Nanobody design against an Asgard LysR family regulator

The target is a LysR family transcriptional regulator from the Asgard group of archaea, possibly a single domain of the full protein. The site spans helices, strands and loops, and mixes aromatic and basic side chains with a glycine-rich stretch.

Target sequence: MSSSDEVLAKVAPEWKLWLEYDGEYVFGPGAYAILKSIDEEGTITAGAAALDMSYRYAWGIVKDIEKKLGVRILETYRGGNVGGGGAKITPEGRKLMNLFAAAKNKLESATADFRNES

Starting nanobody (VHH): QVQLVESGGGLVQAGGSLRLSCAASGFTSDDYYMHWYRQAPGKEREWVAAIDAKDGDTHYADSVKGRFTISRDNAKNTVYLQMNSLKPEDTAVYYCNVEILEEDGEIYSYWGQGTQVTVSA

Predicted complex (target, then binder):
Amino acid sequence: MSSSDEVLAKVAPEWKLWLEYDGEYVFGPGAYAILKSIDEEGTITAGAAALDMSYRYAWGIVKDIEKKLGVRILETYRGGNVGGGGAKITPEGRKLMNLFAAAKNKLESATADFRNES
Amino acid sequence: QVQLVESGGGLVQAGGSLRLSCAASGFTSDDYYMHWYRQAPGKEREWVAAIDAKDGDTHYADSVKGRFTISRDNAKNTVYLQMNSLKPEDTAVYYCNVEILEEDGEIYSYWGQGTQVTVSA
């Protein structure tokens, strides 16, 4: 078998996933990671820190999605003197995360056979 | 102490206009978003509009785009909601909300007590 045949046997398809609304990009892997991190950490600032990003960048990503969709995907809670603030994924935010995760799983399954063919 | 006081609600006929105000006090940060929400009787509270205090960027729910305008008076730390072409379905208690970064490095949310808007047919 030629060395070119061995190289080509290792070529496999890859993909990129994002969600659109009305033909416009609204949600991708970065947004998923940000929301997942906020959900796990309980605040925007801690969620951003866990990803080594500024809170302003993470907050801005969430707000941009909300602007494009006209809904809240993340809500914050009162904190103040008794402790830090809180953040909770809204039902709409959860639906976006679930749609992204489900689509990702289907794409992974659909392409898995190509990576196992050698 | 953060305080939000809404004003400007009232009774107006369909097709009319109304301007709501939210006077904010008790903080000095410019890292905040100001929101308007509304809640009609028997319905869940619904987000209406937002403004980023730092750069003035505005956001709207689809149901109010083109009819409502959120704005901010930097000098008075006051946010407005100009409501035009009002419909009976805009009838609700309107609430002001702030999401603000405080000096401890956390983002907090505070609410006003609301102002009633009633749109008659």

Residues are numbered sequentially along each chain, not by an antibody scheme. All structures and binding outcomes here are predictions from a modeled interface, not measurements. Each mutant is built on, and compared with, the best design so far, called the template. Edits are always to the binder, and the starting nanobody is the first template.

1. Ser109Trp is predicted to bind much more weakly. In the template, this CDR3 serine hydrogen-bonds to the backbone of target Thr76 and lies against target Thr76 and Tyr77. The mutant cannot be placed reliably, probably because a bulky indole does not fit where a small hydroxyl meets a strand. Serine stays.

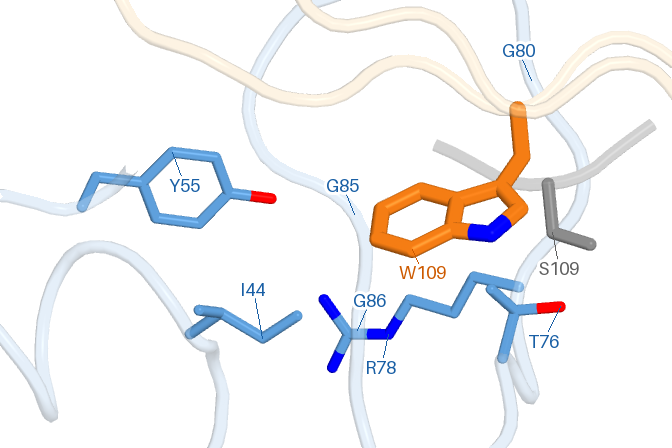
Ser109Trp near target Tyr55, Thr76 and Arg78, with the old side chain gray, the new one orange and target residues blue. Each close-up shows one of several predicted models, with close polar atoms joined by dashes; the text goes by what most predictions agree on, which may be fewer bonds.

2. With Ser109Ile, predicted affinity decreases sharply, and the binding mode is uncertain. Isoleucine is smaller than tryptophan, but it branches close to the backbone and cannot replace serine's hydrogen bond to target Thr76. The position seems to need a small, polar side chain, and the template is unchanged.

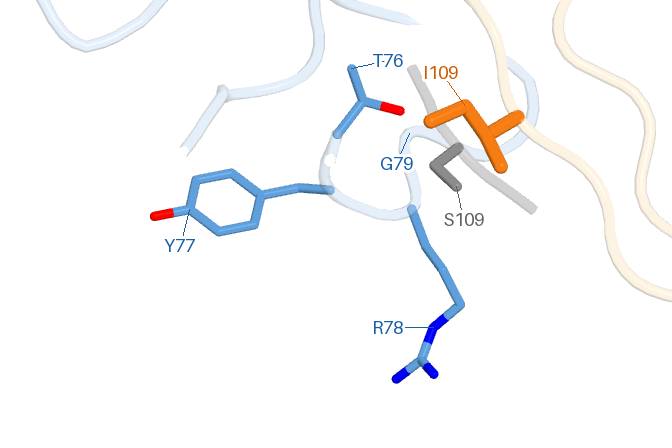
Ser109Ile beside target Thr76, Tyr77, Arg78 and Gly79.

3. Gly105Ile is predicted to bind more weakly. This CDR3 glycine only grazes target Thr45, and the mutant has no dependable pose, so the contacts do not explain the loss. A β-branched residue may restrict the shape of the loop. The edit is dropped.

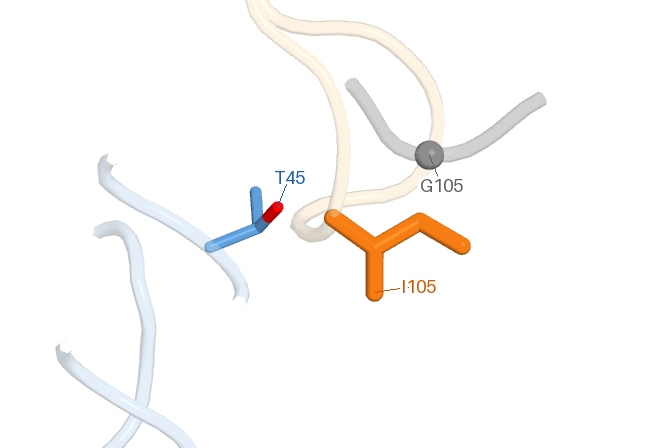
Gly105Ile near target Thr45, overlaid on the template's pose.

4. Tyr33Ala decreases predicted affinity. The CDR1 tyrosine rests against Trp59 and Lys63 on a target helix, where a ring can cover both the indole and the lysine's hydrocarbon stem. The alanine mutant docks ambiguously, presumably because a methyl group leaves that surface bare. Tyrosine is retained.

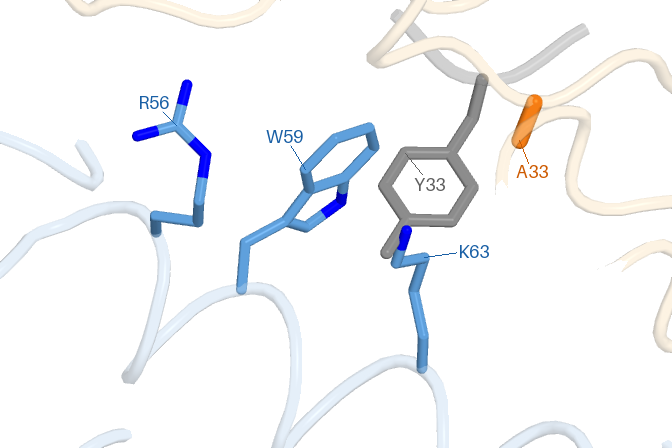
Tyr33Ala with target Arg56, Trp59 and Lys63.

5. Asp31Pro is predicted to bind far more weakly. The CDR1 aspartate hydrogen-bonds to target Tyr55 and forms a salt bridge with target Arg56. Proline can do neither and also constrains the backbone, either of which could explain why no convincing complex emerges. The template stands.

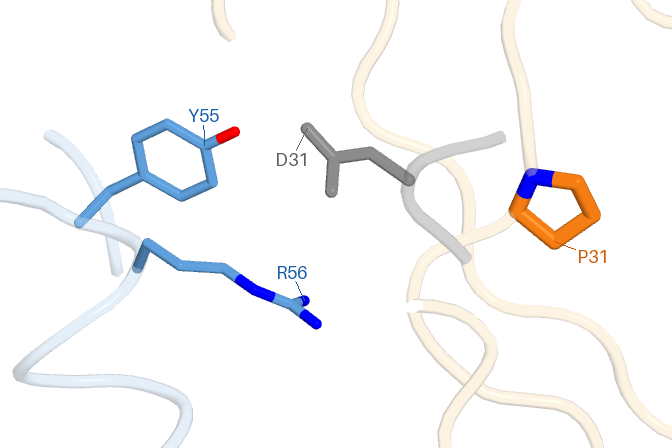
Asp31Pro by target Tyr55 and Arg56, superposed on the template's pose.

6. For Leu101Arg, predicted affinity increases. Both the old and new CDR3 side chains lie against target Tyr55, and binder Asp31 now packs there too. Arginine plausibly suits this spot because its long stem preserves the packing while its charged tip can interact favorably with an aromatic ring. This mutant becomes the template.

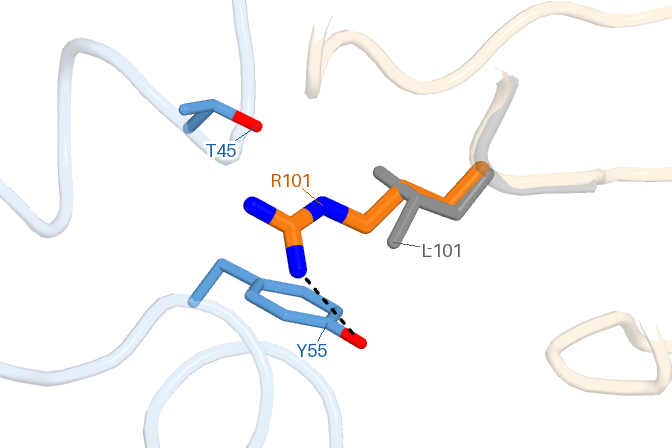
Leu101Arg with target Thr45 and Tyr55.

7. Tyr33Gly+Glu99Asp is predicted to bind much more weakly. In the template, Tyr33 covers target Trp59 and Lys63, while Glu99 in CDR3 forms salt bridges with target Lys63 and Arg72 and hydrogen-bonds to the side chain and backbone of target Thr76. The mutant has no trustworthy pose. Aspartate may be too short for that network, but its effect cannot be separated from the loss of the ring. Neither edit is kept.

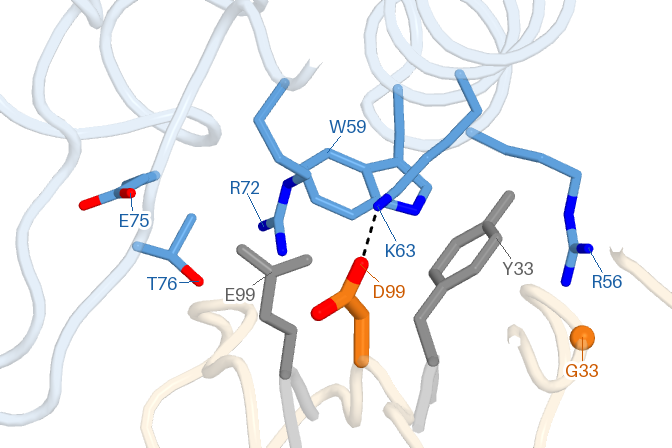
Tyr33Gly+Glu99Asp among target Trp59, Lys63, Arg72 and Thr76.

8. His59Gln lowers predicted affinity. The CDR2 histidine packs against target Lys63 and Lys67 and hydrogen-bonds to the backbone of each. Glutamine keeps only the bond to Lys63 and the packing on Lys67, suggesting that a flexible amide fits this helix less well than a ring. Binder Ile107 gains contact with target Tyr55, but binder Asp31 stops packing there and binder Glu106 loses its bond to target Thr43. The edit is discarded.

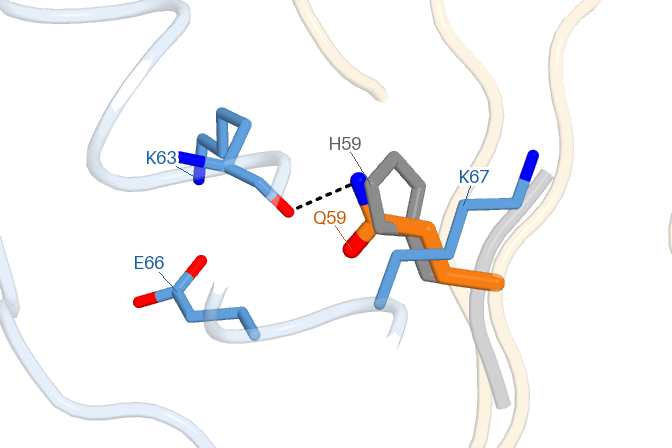
His59Gln alongside target Lys63, Glu66 and Lys67.

9. Glu106Arg brings a large decrease in predicted affinity. The CDR3 glutamate hydrogen-bonds to target Thr43, just ahead of a helix. The start of a helix generally favors negative charge, so a longer, positive side chain is likely a mismatch, though the mutant's placement is too uncertain to confirm this. The template carries on.

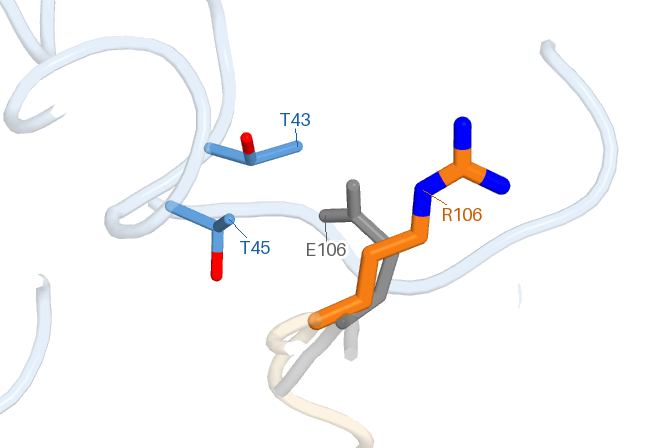
Glu106Arg near target Thr43 and Thr45, laid over the template's pose.

10. Glu106Asp+Tyr108Ala is predicted to bind more tightly. The shorter acid packs against target Thr43 and hydrogen-bonds to target Thr45 instead. At 108, also in CDR3, tyrosine's packing on target Gly84 and Gly85 gives way to light contact with target Thr76, Tyr77, Gly79 and Gly85. Binder Ile107 also reaches target Tyr55. Smaller side chains may let the loop settle closer, but neither edit can be credited alone. Both enter the template.

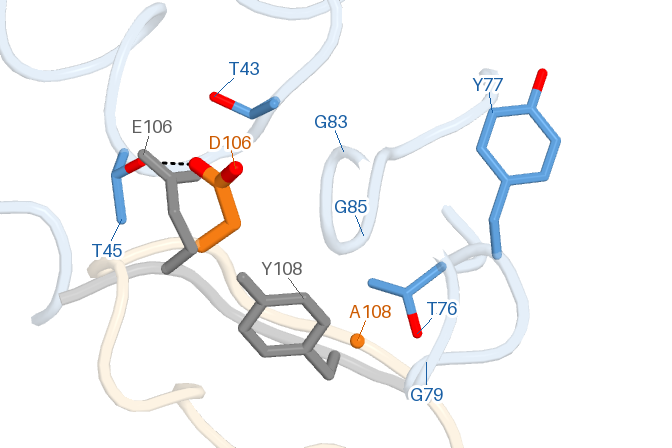
Glu106Asp+Tyr108Ala with target Thr43, Thr45, Thr76, Tyr77 and Gly85.

11. Asp31Tyr increases predicted affinity. In place of aspartate's hydrogen bond to target Tyr55 and salt bridge with target Arg56, tyrosine packs against both, extends to target Trp59 and hydrogen-bonds to the Arg56 backbone. Binder Asp30 now pairs with Arg56, while binder Asp52 lets go of it. The broader packing apparently outweighs new like-charge approaches, of binder Arg45 to target Arg78 and binder Lys54 to target Arg56. Tyr31 is carried forward.

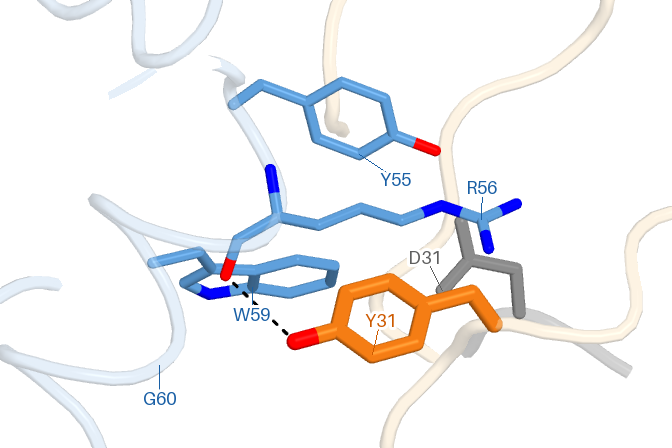
Asp31Tyr against target Tyr55, Arg56, Trp59 and Gly60.

12. With Tyr31Phe+His35Tyr, the nanobody is predicted to bind far more weakly. Phenylalanine lacks the hydroxyl for the bond to the target Arg56 backbone. His35 in CDR1 only brushes target Lys63 and Arg72, and a larger ring might crowd them. The complex is poorly defined and either edit could be responsible, so both are left behind.

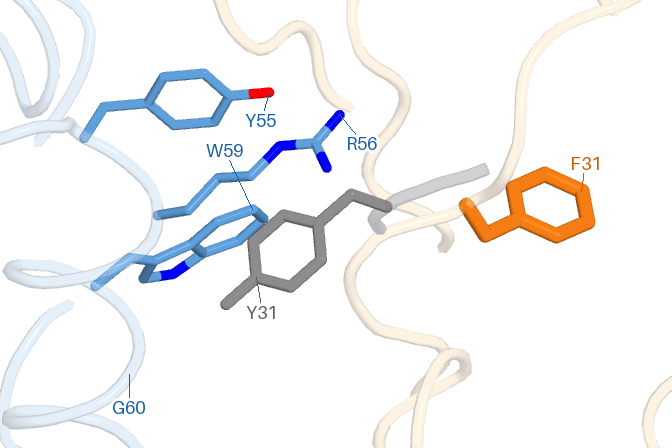
Tyr31Phe near target Tyr55, Arg56 and Trp59, overlaid on the template's pose.

13. Predicted affinity decreases steeply for Tyr31Leu, and no clear docking arrangement is found. Leucine has neither the flat ring that lies against target Tyr55, Arg56 and Trp59 nor a hydrogen-bonding group. Hydrophobicity alone seems insufficient here, and Tyr31 remains.

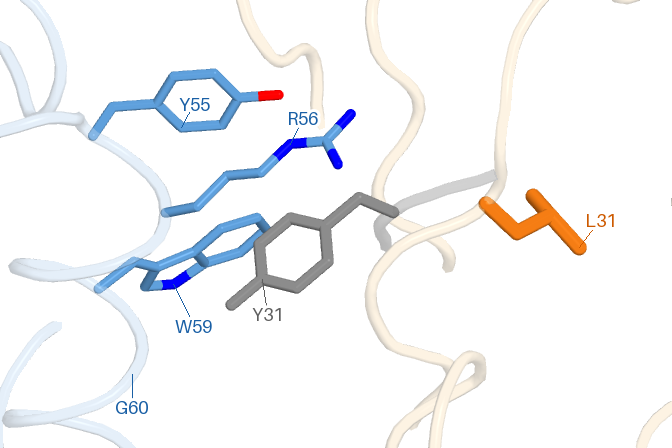
Tyr31Leu by target Tyr55, Arg56 and Trp59, set onto the template's pose.

14. His59Asn+Ser109Asp is predicted to bind much more weakly. In this template, His59 lies against target Glu66 and Lys67, while Ser109 hydrogen-bonds to target Thr76 and pairs its backbone with that of target Tyr77 and Gly79. The mutant's pose is unreliable. Losing the ring or putting a charge against the strand could each be costly, as earlier edits at both positions also lower predicted affinity. The pair is set aside.

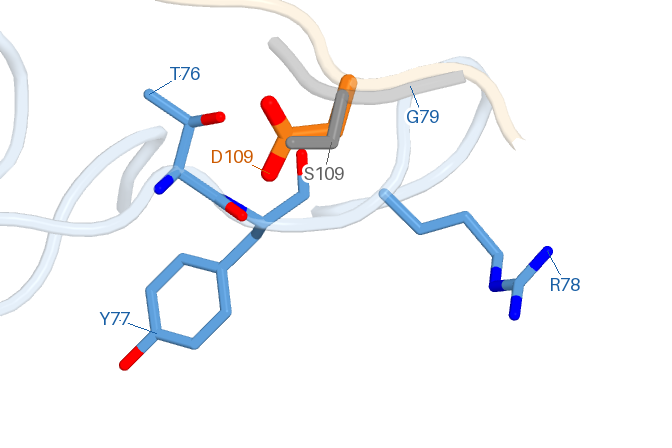
Ser109Asp beside target Thr76 to Gly79, superposed on the template's pose.

15. Ile107Leu causes a large decrease in predicted affinity. This CDR3 isoleucine nestles among target Ile44, Tyr55, Trp59 and Thr76. Leucine is the same size but branches farther from the backbone, and its mutant does not settle into a credible pose. That suggests shape matters as well as hydrophobicity in this pocket. The edit is not adopted.

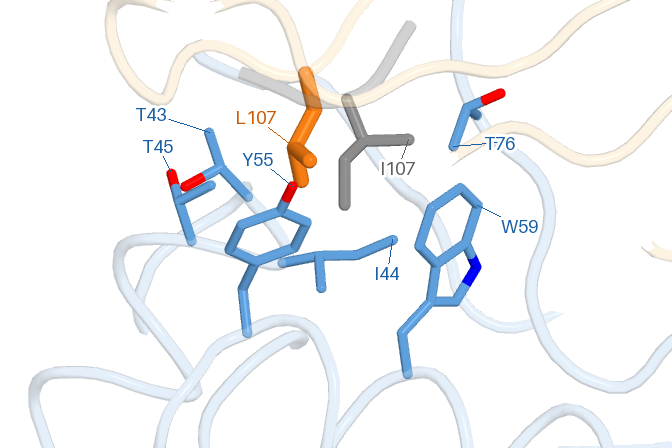
Ile107Leu among target Ile44, Tyr55, Trp59 and Thr76, laid over the template's pose.

16. Tyr31Arg is predicted to bind far more weakly. It replaces the ring that spans target Tyr55, Arg56 and Trp59 with a positive charge beside Arg56. Repulsion and lost packing are plausible causes, although the model cannot position the mutant with confidence. The template keeps tyrosine.

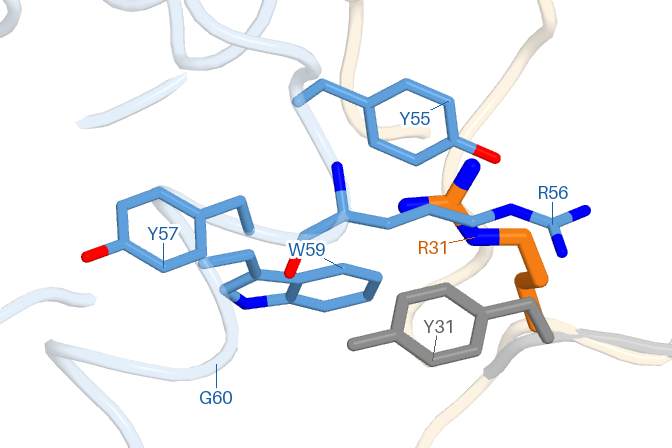
Tyr31Arg near target Tyr55, Arg56 and Trp59, overlaid on the template's pose.

17. For His59Trp+Ile107Val, predicted affinity increases. The binder's new tryptophan packs on target Lys67, giving up histidine's contact with target Glu66. Valine, β-branched like isoleucine, keeps the contacts with target Ile44, Tyr55, Trp59 and Thr76. Binder Asp52 gains a salt bridge with target Lys67, binder Tyr110 meets target Arg78, and binder Arg45 moves away from that like charge. Binder Arg101 loses contact with target Thr45, and binder Ser109 its backbone bond to target Tyr77. The gain cannot be assigned to either edit, and both join the template.

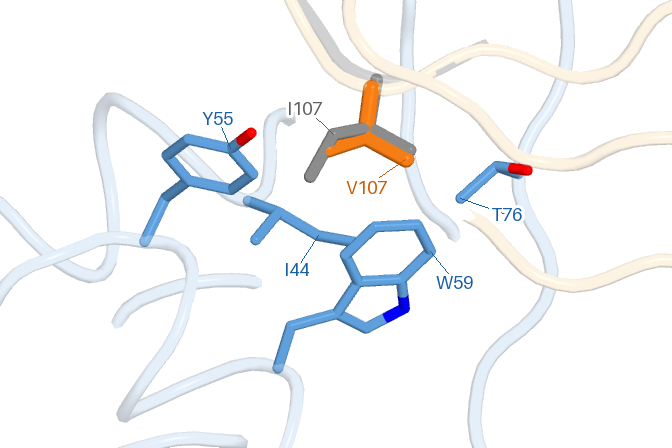
Ile107Val among target Ile44, Tyr55, Trp59 and Thr76.

18. Gly105Arg leaves predicted affinity essentially unchanged. Glycine skims target Thr45 and Gly83, and arginine just as lightly skims target Thr45 and Gly80. Binder Ser109 gains backbone bonds to target Tyr77 and Gly79, while binder Tyr110 shifts from target Arg78 to Gly79. Bulk is thus tolerated here, so isoleucine's earlier cost may reflect its branching or the different template. Glycine stays.

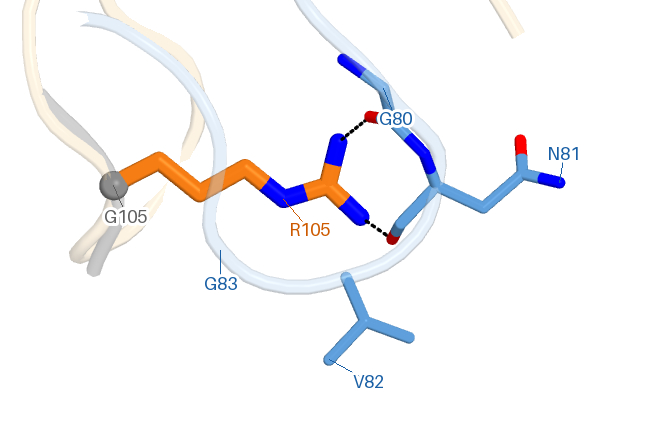
Gly105Arg near target Gly80, Asn81, Val82 and Gly83.

19. Tyr33Gly is predicted to bind much more weakly. Removing the side chain takes away the packing on target Trp59 and Lys63 and leaves the pose in doubt. Together with the alanine result, this points to a need for the ring, and suggests that Tyr33Gly alone could account for the loss in mutant 7. The template is unchanged.

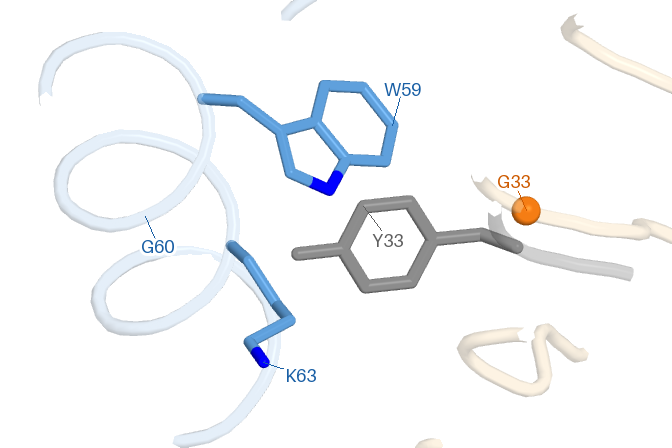
Tyr33Gly with target Trp59, Gly60 and Lys63.

The best design is mutant 17, which carries Asp31Tyr+His59Trp+Leu101Arg+Glu106Asp+Ile107Val+Tyr108Ala relative to the start. It is predicted to bind far more tightly than the starting nanobody, with a confidently modeled interface.

Final sequence: QVQLVESGGGLVQAGGSLRLSCAASGFTSDYYYMHWYRQAPGKEREWVAAIDAKDGDTWYADSVKGRFTISRDNAKNTVYLQMNSLKPEDTAVYYCNVEIREEDGDVASYWGQGTQVTVSA

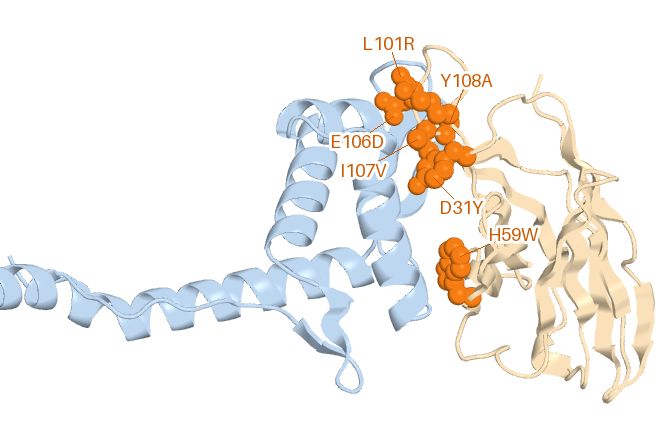
The final complex, with the target pale blue, the binder pale orange and side chains that differ from the start as orange spheres.

The predictions favor a binder that covers the target's Tyr55 and Trp59 patch. That means tyrosine at binder position 31 for packing and a backbone hydrogen bond, tyrosine at 33, arginine at 101, and a β-branched valine or isoleucine at 107. A ring at binder position 59, histidine or tryptophan, suits target Lys67.

Around this core, the modeled interface places binder acids against target bases: Asp30 with Arg56, Asp52 and Asp57 with Lys67, and Glu99 with Lys63 and Arg72. Binder Tyr37 and Trp47 add framework contacts around target Arg72, though most of these supporting positions are not varied. The predictions also favor an acid at binder position 106 facing target Thr43 and Thr45, best as aspartate combined with alanine at 108, and serine at 109 against the target Thr76 strand.

On the same computed evidence, the binder edits to avoid are removing the ring at 33, proline, leucine or arginine at 31, glutamine at 59, isoleucine at 105, a positive charge at 106, leucine at 107, and bulky hydrophobic side chains at 109.